Biochemist: The target is an ATP-binding protein from Rhodobacterales: MSKGCYSIHLTQPEDFLSVRGALAGIRDDFLHQGHSAEQFLKIEMVLAEALNNIAEHGGPGVHNSPITIKWQYEQGLFSATLKDNGRPFPTAVIPDRGSPRPDVDDKDLPEGGFGWHIISQLCDSVRYQRSAGQNKLAIGLRA

The starting binder is a nanobody: QVQLQESGGGLVQAGGSLRLSCAASGNTFIILWIGWYRQAPGKEREFVAAIGRLGETLYADSVKGRFTISRDNAKNTVYLQMNSLKPEDTAVYYCASSTGRYWGQGTQVTVSS

Backbone model:
């Protein structure tokens, strides 16, 4: 079983360089634990999309503390948990497979795009939980 | 900061082809998924196709097999090749980033029978 834990501190709104740096670090760690760059292609797509959505829609709270990522990989199954202290995710666009509907107020923020659609199409499982001012996004996919 | 600009729309006969372009500015733009939405008069905006930085693609069922999305990272441009066009494809086509934060102004595609 392979695993890692990363923290990303965004220094400004739309901090794409920090996201790219974290993805490169996770990729390097994944390869060093004996896996291939080809296996990481789908994983990178999903993680990049999730991180970009958190960075772009999280509001001021996403800069107050790091985004944390814990990941595991075993026998072709990649799973990760991303935590952030930004705004709640919009429930209308978040895939919710295999878990109860999140308790999120529908009036909070309307943000949509096809980013969560991408995550839904590429992942075998996606679960979202909001509590105590923190978003927790758990994903699972075969890679 | 990212800016998106569409081009290539126009009038075409059914069965014809058209190629849309979405030019993007910003040197960190390469890591974004970019895609196309369309909106016909009186209808809701619908997803058409998207492409990731490594060439990964997604297509709506209604366009699969007829439309091809592609990306030239050296030119920061995404293309939508639309073949076998039908009158039902008539719409304003919008280029957008995956998060919905950045949108182009739209380009009109009109398919006549």
């Amino acid at each position: 079983m392979s695993k890692g834990c990363y923290s990303i501190h965004l220094t400004q709104p739309e901090d794409f360089l920090s996201v790219r740096g974290a993805l490169a670090g996770i990729r390097d760690d994944f390869l060093h634990q004996g896996h291939s760059a080809e296996q990481f292609l789908k994983i990178e797509m999903v993680l990049a999309e999730a991180l970009n959505n958190i960075a772009e829609h999280g509001g001021p709270g996403v800069h107050n503390s790091p985004i944390t990522i814990k990941w595991q990989y075993e026998q072709g199954l990649f799973s990760a948990t991303l935590k952030d202290n930004g705004r709640p995710f919009p429930t209308a666009v978040i895939p919710d497979r295999g878990s109860p509907r999140p308790d999120v107020d529908d009036k909070d923020l309307p943000e949509g795009g096809f980013g969560w659609h991408i995550i839904s199409q590429l992942c075998d499982s996606v679960r979202y939980q909001r509590s105590a001012g923190q978003n927790k996004l758990a994903i699972g996919l075969r890679a | 900061q990212v800016q998106l600009q569409e081009s290539g729309g126009g009038l075409v006969q059914a069965g014809g082809s058209l190629r849309l372009s979405c030019a993007a500015s910003g040197n960190t733009f390469i890591i974004l998924w970019i895609g196309w939405y369309r909106q016909a008069p009186g209808k809701e905006r619908e997803f058409v196709a998207a492409i990731g930085r490594l060439g990964e693609t997604l297509y709506a069922d209604s366009v699969k097999g007829r439309f091809t999305i592609s990306r030239d990272n050296a030119k920061n441009t995404v293309y939508l090749q639309m073949n076998s066009l039908k009158p039902e494809d008539t719409a304003v086509y919008y280029c957008a980033s995956s998060t919905g934060r950045y949108w182009g102004q739209g380009t009109q595609v009109t398919v006549s029978s």

Numbering runs sequentially along each chain. Where does the nanobody sit?

Structural biologist: On a mostly helical surface, where the target's hydrophobic M45, F114 and I118 lie alongside acidic E14, E44, E49 and E56. All three CDRs take part, as do framework Y37 and F47. Every structure and outcome here is computed, and none has been tested experimentally.

Biochemist: The first round tries L54Y in CDR2. What happens?

Structural biologist: It is predicted to be beneficial, and gives us the working design. Leucine only grazes the target's L41. Tyrosine packs against L41 and M45 and hydrogen-bonds to E44, so a ring with a polar tip seems to suit this mixed patch.

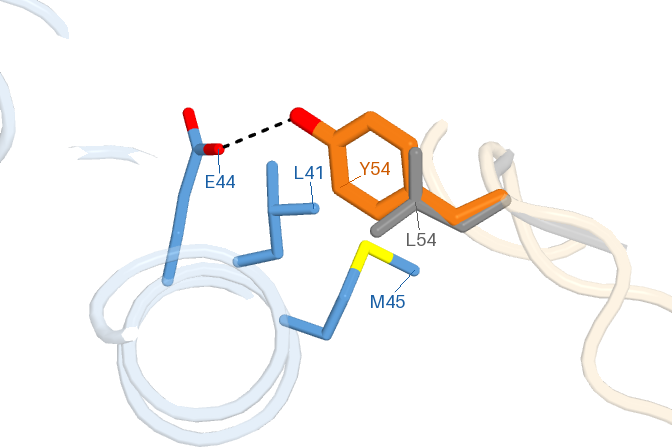
L54Y near target L41, E44 and M45, with the old binder laid onto the new pose (old side chain gray, new orange, target blue). Only one of the repeated predictions is pictured each time, with dashes for its possible hydrogen bonds; the description keeps to bonds found in a majority of the models.

Biochemist: And Y54N with T99S in CDR3?

Structural biologist: The pair is predicted to be deleterious, so we drop it. No reliable pose emerges. Both side chains shrink, putting at risk the tyrosine's contacts and the threonine's packing against target N52, N53 and E56. Either could be responsible.

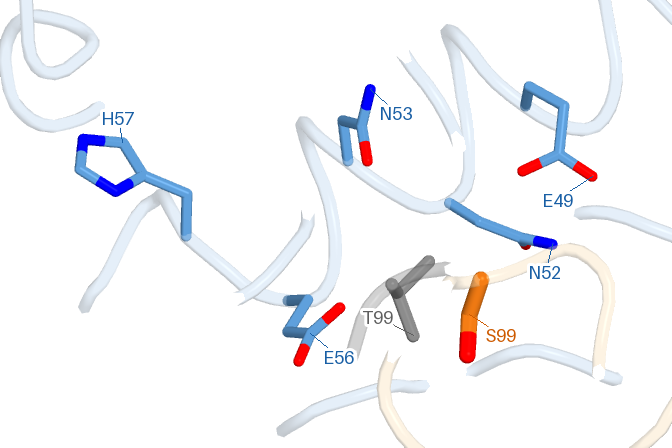
T99S with target E49, N52, N53, E56 and H57.

Biochemist: What about I34R, L58I and R101G, one in each CDR?

Structural biologist: Together they are predicted to be neutral, and are not kept. Position 34 stays at the edge of target F114. I58 retains target Q121 but loses I118, and G101 gives up the salt bridge to target E14. Some hydrogen bonds to the target backbone go too, so the contacts don't explain the even result.

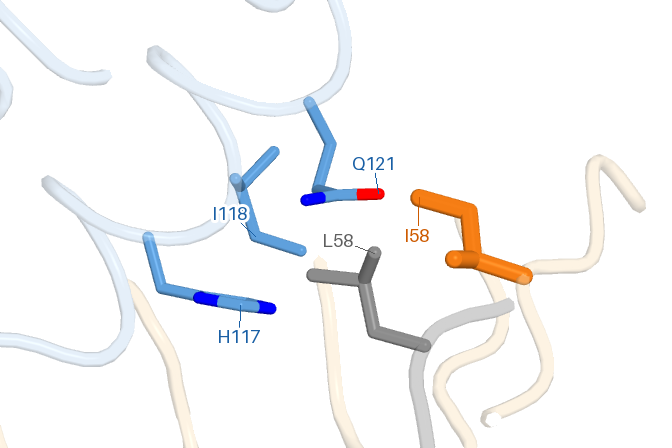
L58I with target H117, I118 and Q121.

Biochemist: E56I, in the binder's CDR2?

Structural biologist: Neutral again in the prediction, so glutamate stays. It only brushes target M45, whereas isoleucine rests against K42. Elsewhere, binder Y37 loses a hydrogen bond to target G113, which may offset any gain.

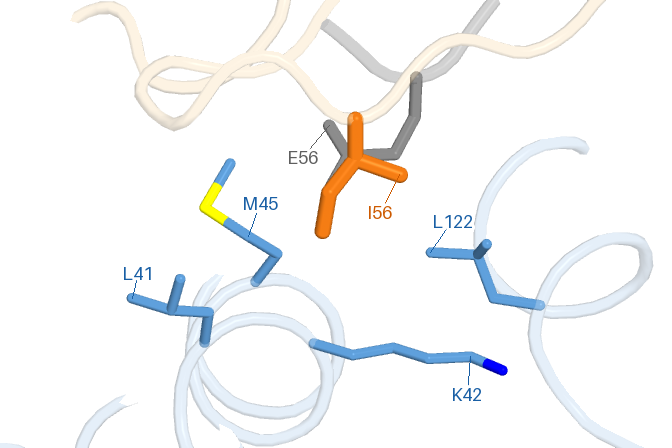
Binder E56I with target L41, K42, M45 and L122.

Biochemist: How does A50K in CDR2 fare?

Structural biologist: It is predicted to be strongly deleterious, and we keep alanine. That small side chain sits against target F114, while lysine yields no dependable pose. A long, charged group probably cannot fit beside the ring.

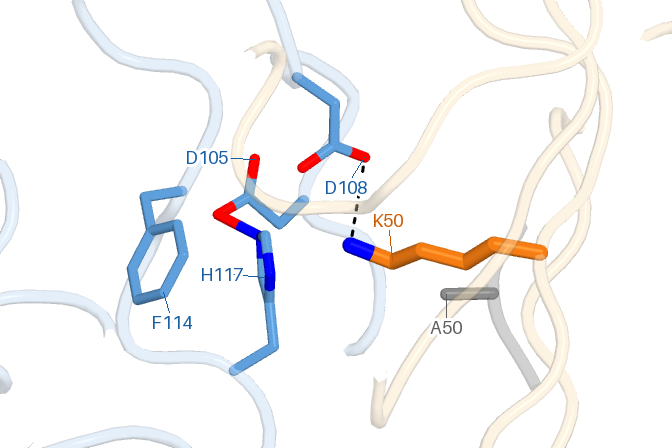
A50K with target D105, D108, F114 and H117.

Biochemist: I30L and L32Y together, in CDR1?

Structural biologist: A strongly beneficial effect is predicted, and both enter the working design. Position 30 keeps target F16, adding R20 and a backbone hydrogen bond to N52. L32 touched just A48; tyrosine also covers M45 and E44, hydrogen-bonding to the latter. Broader coverage plausibly helps, though this round cannot divide the credit.

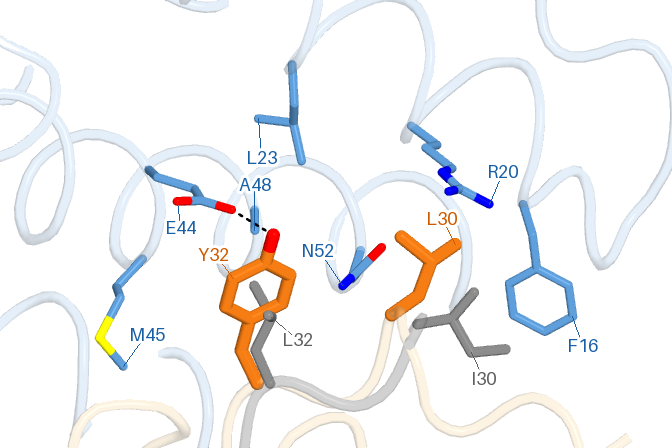
I30L and L32Y with target F16, R20, L23, E44, M45, A48 and N52.

Biochemist: What does S98V do in CDR3?

Structural biologist: The prediction is strongly deleterious, and it is set aside. Serine hydrogen-bonds to target E49 while its backbone pairs with F114 and G115. Valine gives no trustworthy pose. In this arrangement, a branched side chain without a hydroxyl may disrupt that network.

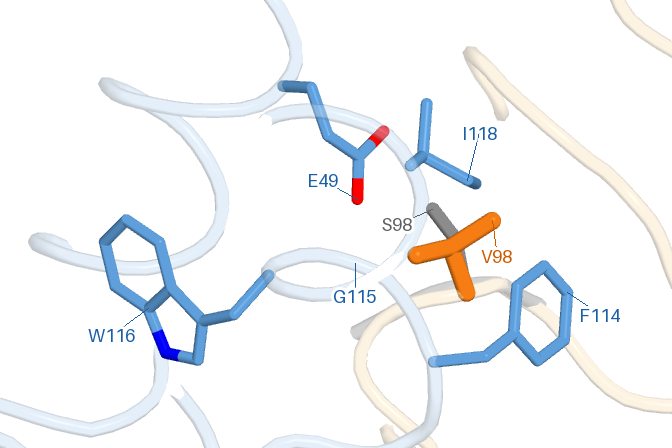
S98V laid onto the earlier pose, with target E49, F114, G115, W116 and I118.

Biochemist: And S98V combined with F29D in CDR1 and A96V in CDR3?

Structural biologist: This combination is predicted to be beneficial, and all three carry forward. The pose shifts: V98 now lies against target F16, V96 packs on the F114 that alanine only skimmed, and D29 gives up phenylalanine's packing on F16 and R20, staying loosely near R20. Binder W33 gains target E49 and F114, and T99 now supplies the backbone pairing with F114 and G115. Valine at 98 apparently depends on its companions, though we cannot say which.

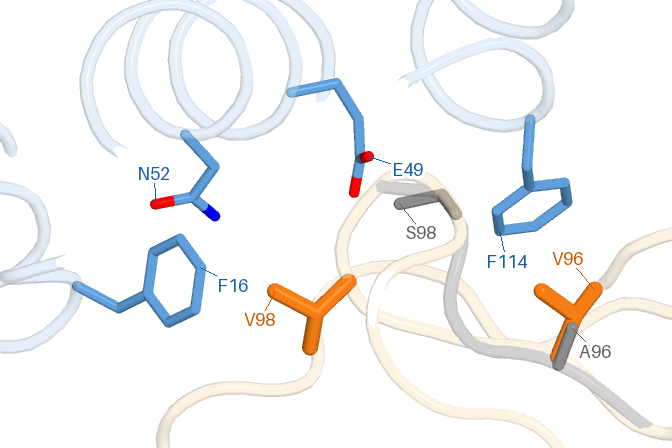
S98V and A96V with target F16, E49, N52 and F114, the old binder laid onto the new pose.

Biochemist: Y32K, then?

Structural biologist: It is predicted to be strongly deleterious, so tyrosine remains. The ring spans target L23, E44, M45 and A48. In a different pose, lysine forms a salt bridge with E44 and touches L41, but approaches the positively charged R27. The bridge seems poor compensation for lost packing and likely repulsion.

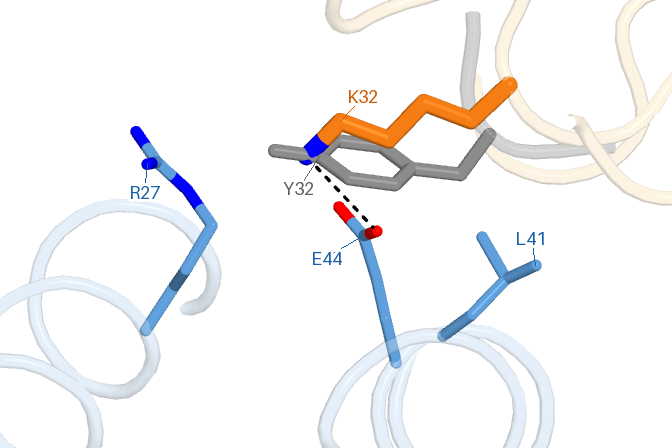
Y32K with target R27, L41 and E44, the old binder laid onto the new pose.

Biochemist: What of Y54D, T99S and R101G together?

Structural biologist: We reject the set as strongly deleterious in the prediction. There is no credible pose to inspect. Aspartate would put a negative charge near target E44, serine trims a residue packed against E49, N52 and N53, and glycine removes the bridge to E14. Their shares can't be separated.

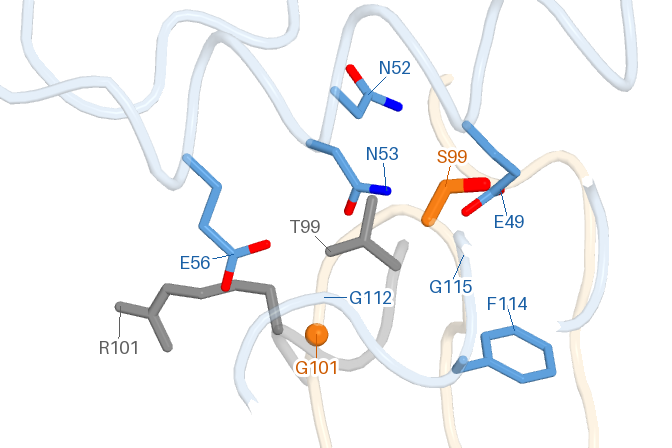
T99S and R101G laid onto the earlier pose, with target E49, N52, N53, E56, G112, F114 and G115.

Biochemist: G100W in CDR3?

Structural biologist: That is predicted to be strongly deleterious, and glycine stays. It hardly meets target F114, whereas tryptophan reaches F16, V19 and N52. But the pose moves, pulling binder L30 off target F16 and L17, and W33 off E49. The added bulk appears to cost established contacts.

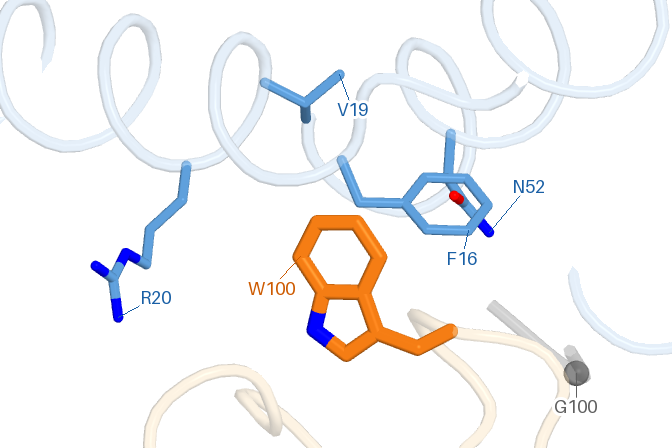
G100W with target F16, V19, R20 and N52, the old binder laid onto the new pose.

Biochemist: And R101G alone?

Structural biologist: Alone, its predicted effect is strongly deleterious, so arginine is retained. R101 lies against target E14, F16 and E56, with a salt bridge to E14. Glycine makes only glancing contacts in a different pose. The substitution was tolerated within an earlier trio, so the arginine's value probably depends on the surrounding sequence and pose.

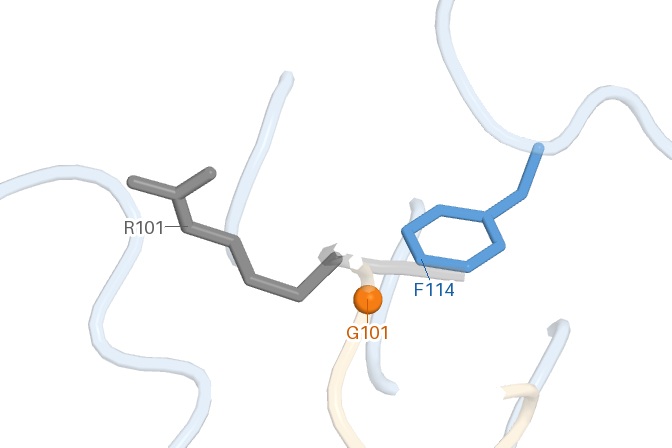
R101G with target F114, the old binder laid onto the new pose.

Biochemist: How about S97Y in CDR3?

Structural biologist: It is predicted to be strongly deleterious and is discarded. Serine just skims target F114, and tyrosine finds no stable partner. Binder T99 loses its backbone bond to target G115, and R101 leaves F16. Other contacts form, however, including a salt bridge from R101 to target E56, so the size of the penalty is unexplained.

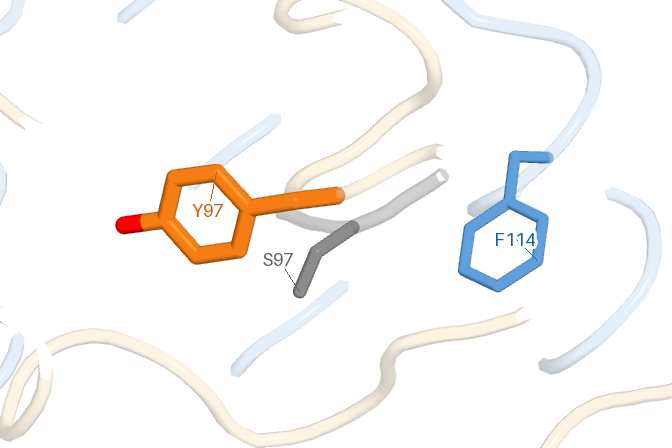
S97Y with target F114.

Biochemist: T99Y with G100L?

Structural biologist: The prediction for this pair is strongly deleterious, and neither is kept. Threonine is central to the hydrogen bonding with target E49, E56, F114 and G115. In a different pose, Y99 lands on R20, L23, E44 and A48, while L100 meets F16. The enlarged loop may no longer fit its original site.

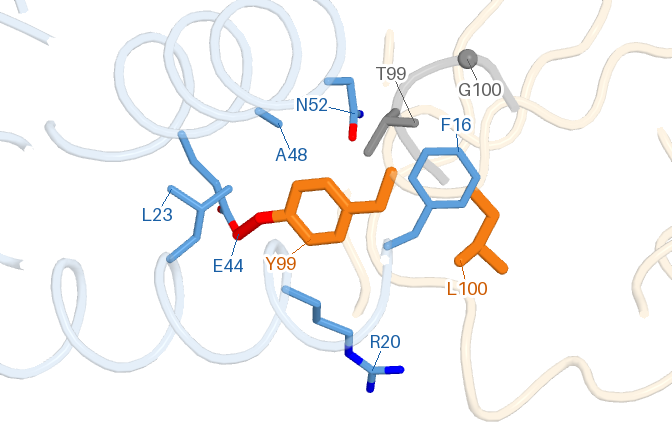
T99Y and G100L with target F16, R20, L23, E44, A48 and N52, the old binder laid onto the new pose.

Biochemist: What if L30I restores the starting residue?

Structural biologist: The reversal is predicted to be beneficial and joins the working design. Either isomer packs against target F16 and L17. Binder W33 gains a hydrogen bond to the backbone of target M45, while Y32 loses its bond to E44, so the contacts offer no clear reason. The result hints that L32Y drove the earlier CDR1 gain, although the background has changed since.

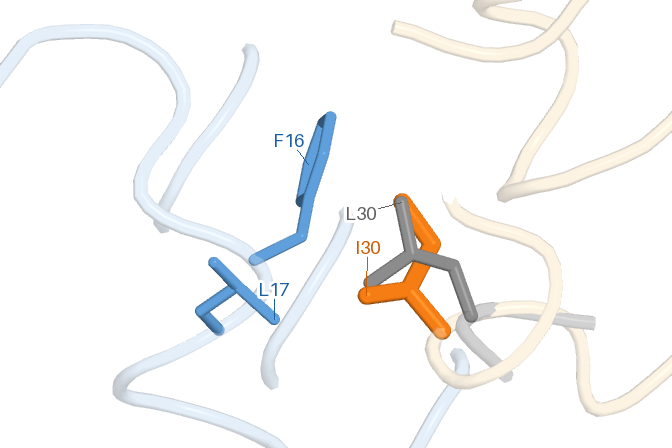
L30I with target F16 and L17.

Biochemist: R53Y in CDR2 with Y102W in CDR3?

Structural biologist: They are predicted to be strongly deleterious, and we leave them out. R53 rests on target M45 and Y102 on F16. After a shift in pose, Y53 meets R20 instead and W102 has no lasting contact. Binder Y32 and W33 also lose interactions with M45, so disturbing that patch may be the cost.

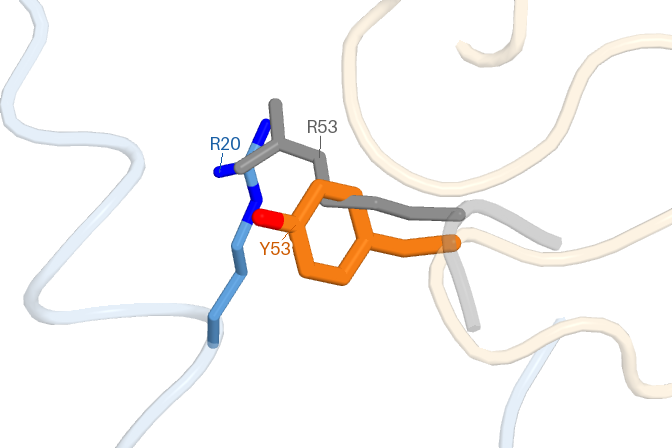
R53Y with target R20, the old binder laid onto the new pose.

Biochemist: And Y54R?

Structural biologist: Arginine there is predicted to be strongly deleterious, so tyrosine stays. One might expect a salt bridge to target E44, but the pose changes and R54 ends up near the like-charged R27. Losing the ring's packing on L41, E44 and M45, and its hydrogen bond, probably matters too.

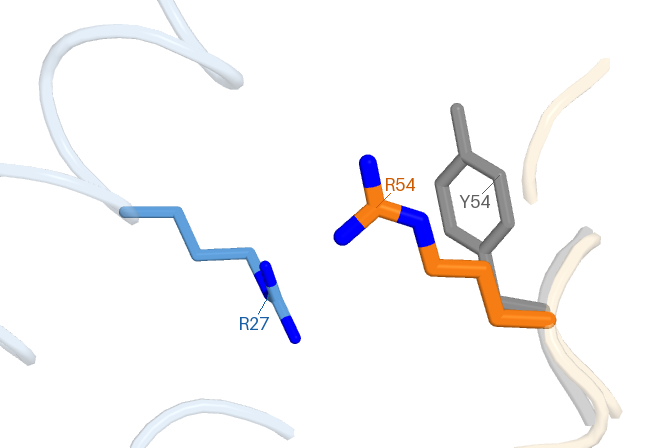
Y54R with target R27, the old binder laid onto the new pose.

Biochemist: What about reverting with Y32L and V96A?

Structural biologist: A strongly deleterious effect is predicted, and both are rejected. No convincing pose is found. The smaller residues would presumably cover less of the target, around L23, E44, M45 and A48 for position 32 and F114 for position 96. Neither is tested separately here.

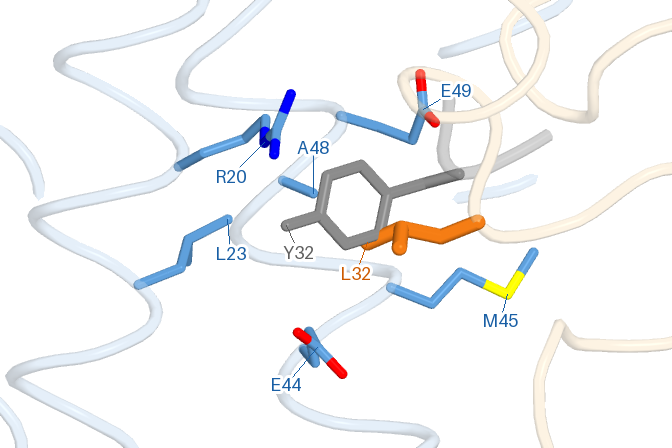
Y32L with target R20, L23, E44, M45, A48 and E49.

Biochemist: Which design comes out best overall?

Structural biologist: The one carrying F29D, L32Y, L54Y, A96V and S98V, with I30 restored. It is predicted to be far better than the start, with a confidently modeled interface: QVQLQESGGGLVQAGGSLRLSCAASGNTDIIYWIGWYRQAPGKEREFVAAIGRYGETLYADSVKGRFTISRDNAKNTVYLQMNSLKPEDTAVYYCVSVTGRYWGQGTQVTVSS

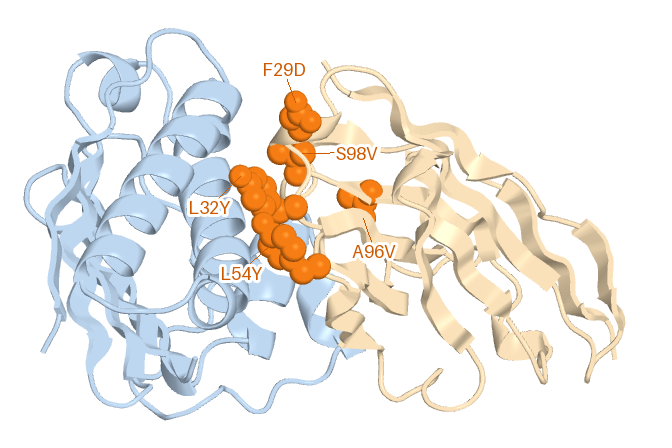
The final complex, with the target pale blue, the binder pale orange and side chains that differ from the start as orange spheres.

Biochemist: So what does this target want from a binder?

Structural biologist: The predictions favor tyrosines at 32 and 54, covering the target's E44 and M45, with W33 reaching from M45 to F114 and I118. Around target F114, they favor aromatic Y37 and compact A50 and V96. Target F16 takes hydrophobic packing from I30, Y102 and V98, the last accepted only alongside D29 and V96. On the polar side, they favor T99 hydrogen-bonding to the target's backbone and acidic residues, and, in this pose, R101 pairing with E14.

They disfavor lysine at 50, bulky residues at 97 and 100, and positive charges at 32 or 54, which end up near target R27. Above all, they favor preserving the whole arrangement, since new contacts made from a displaced pose usually fail to repay those lost.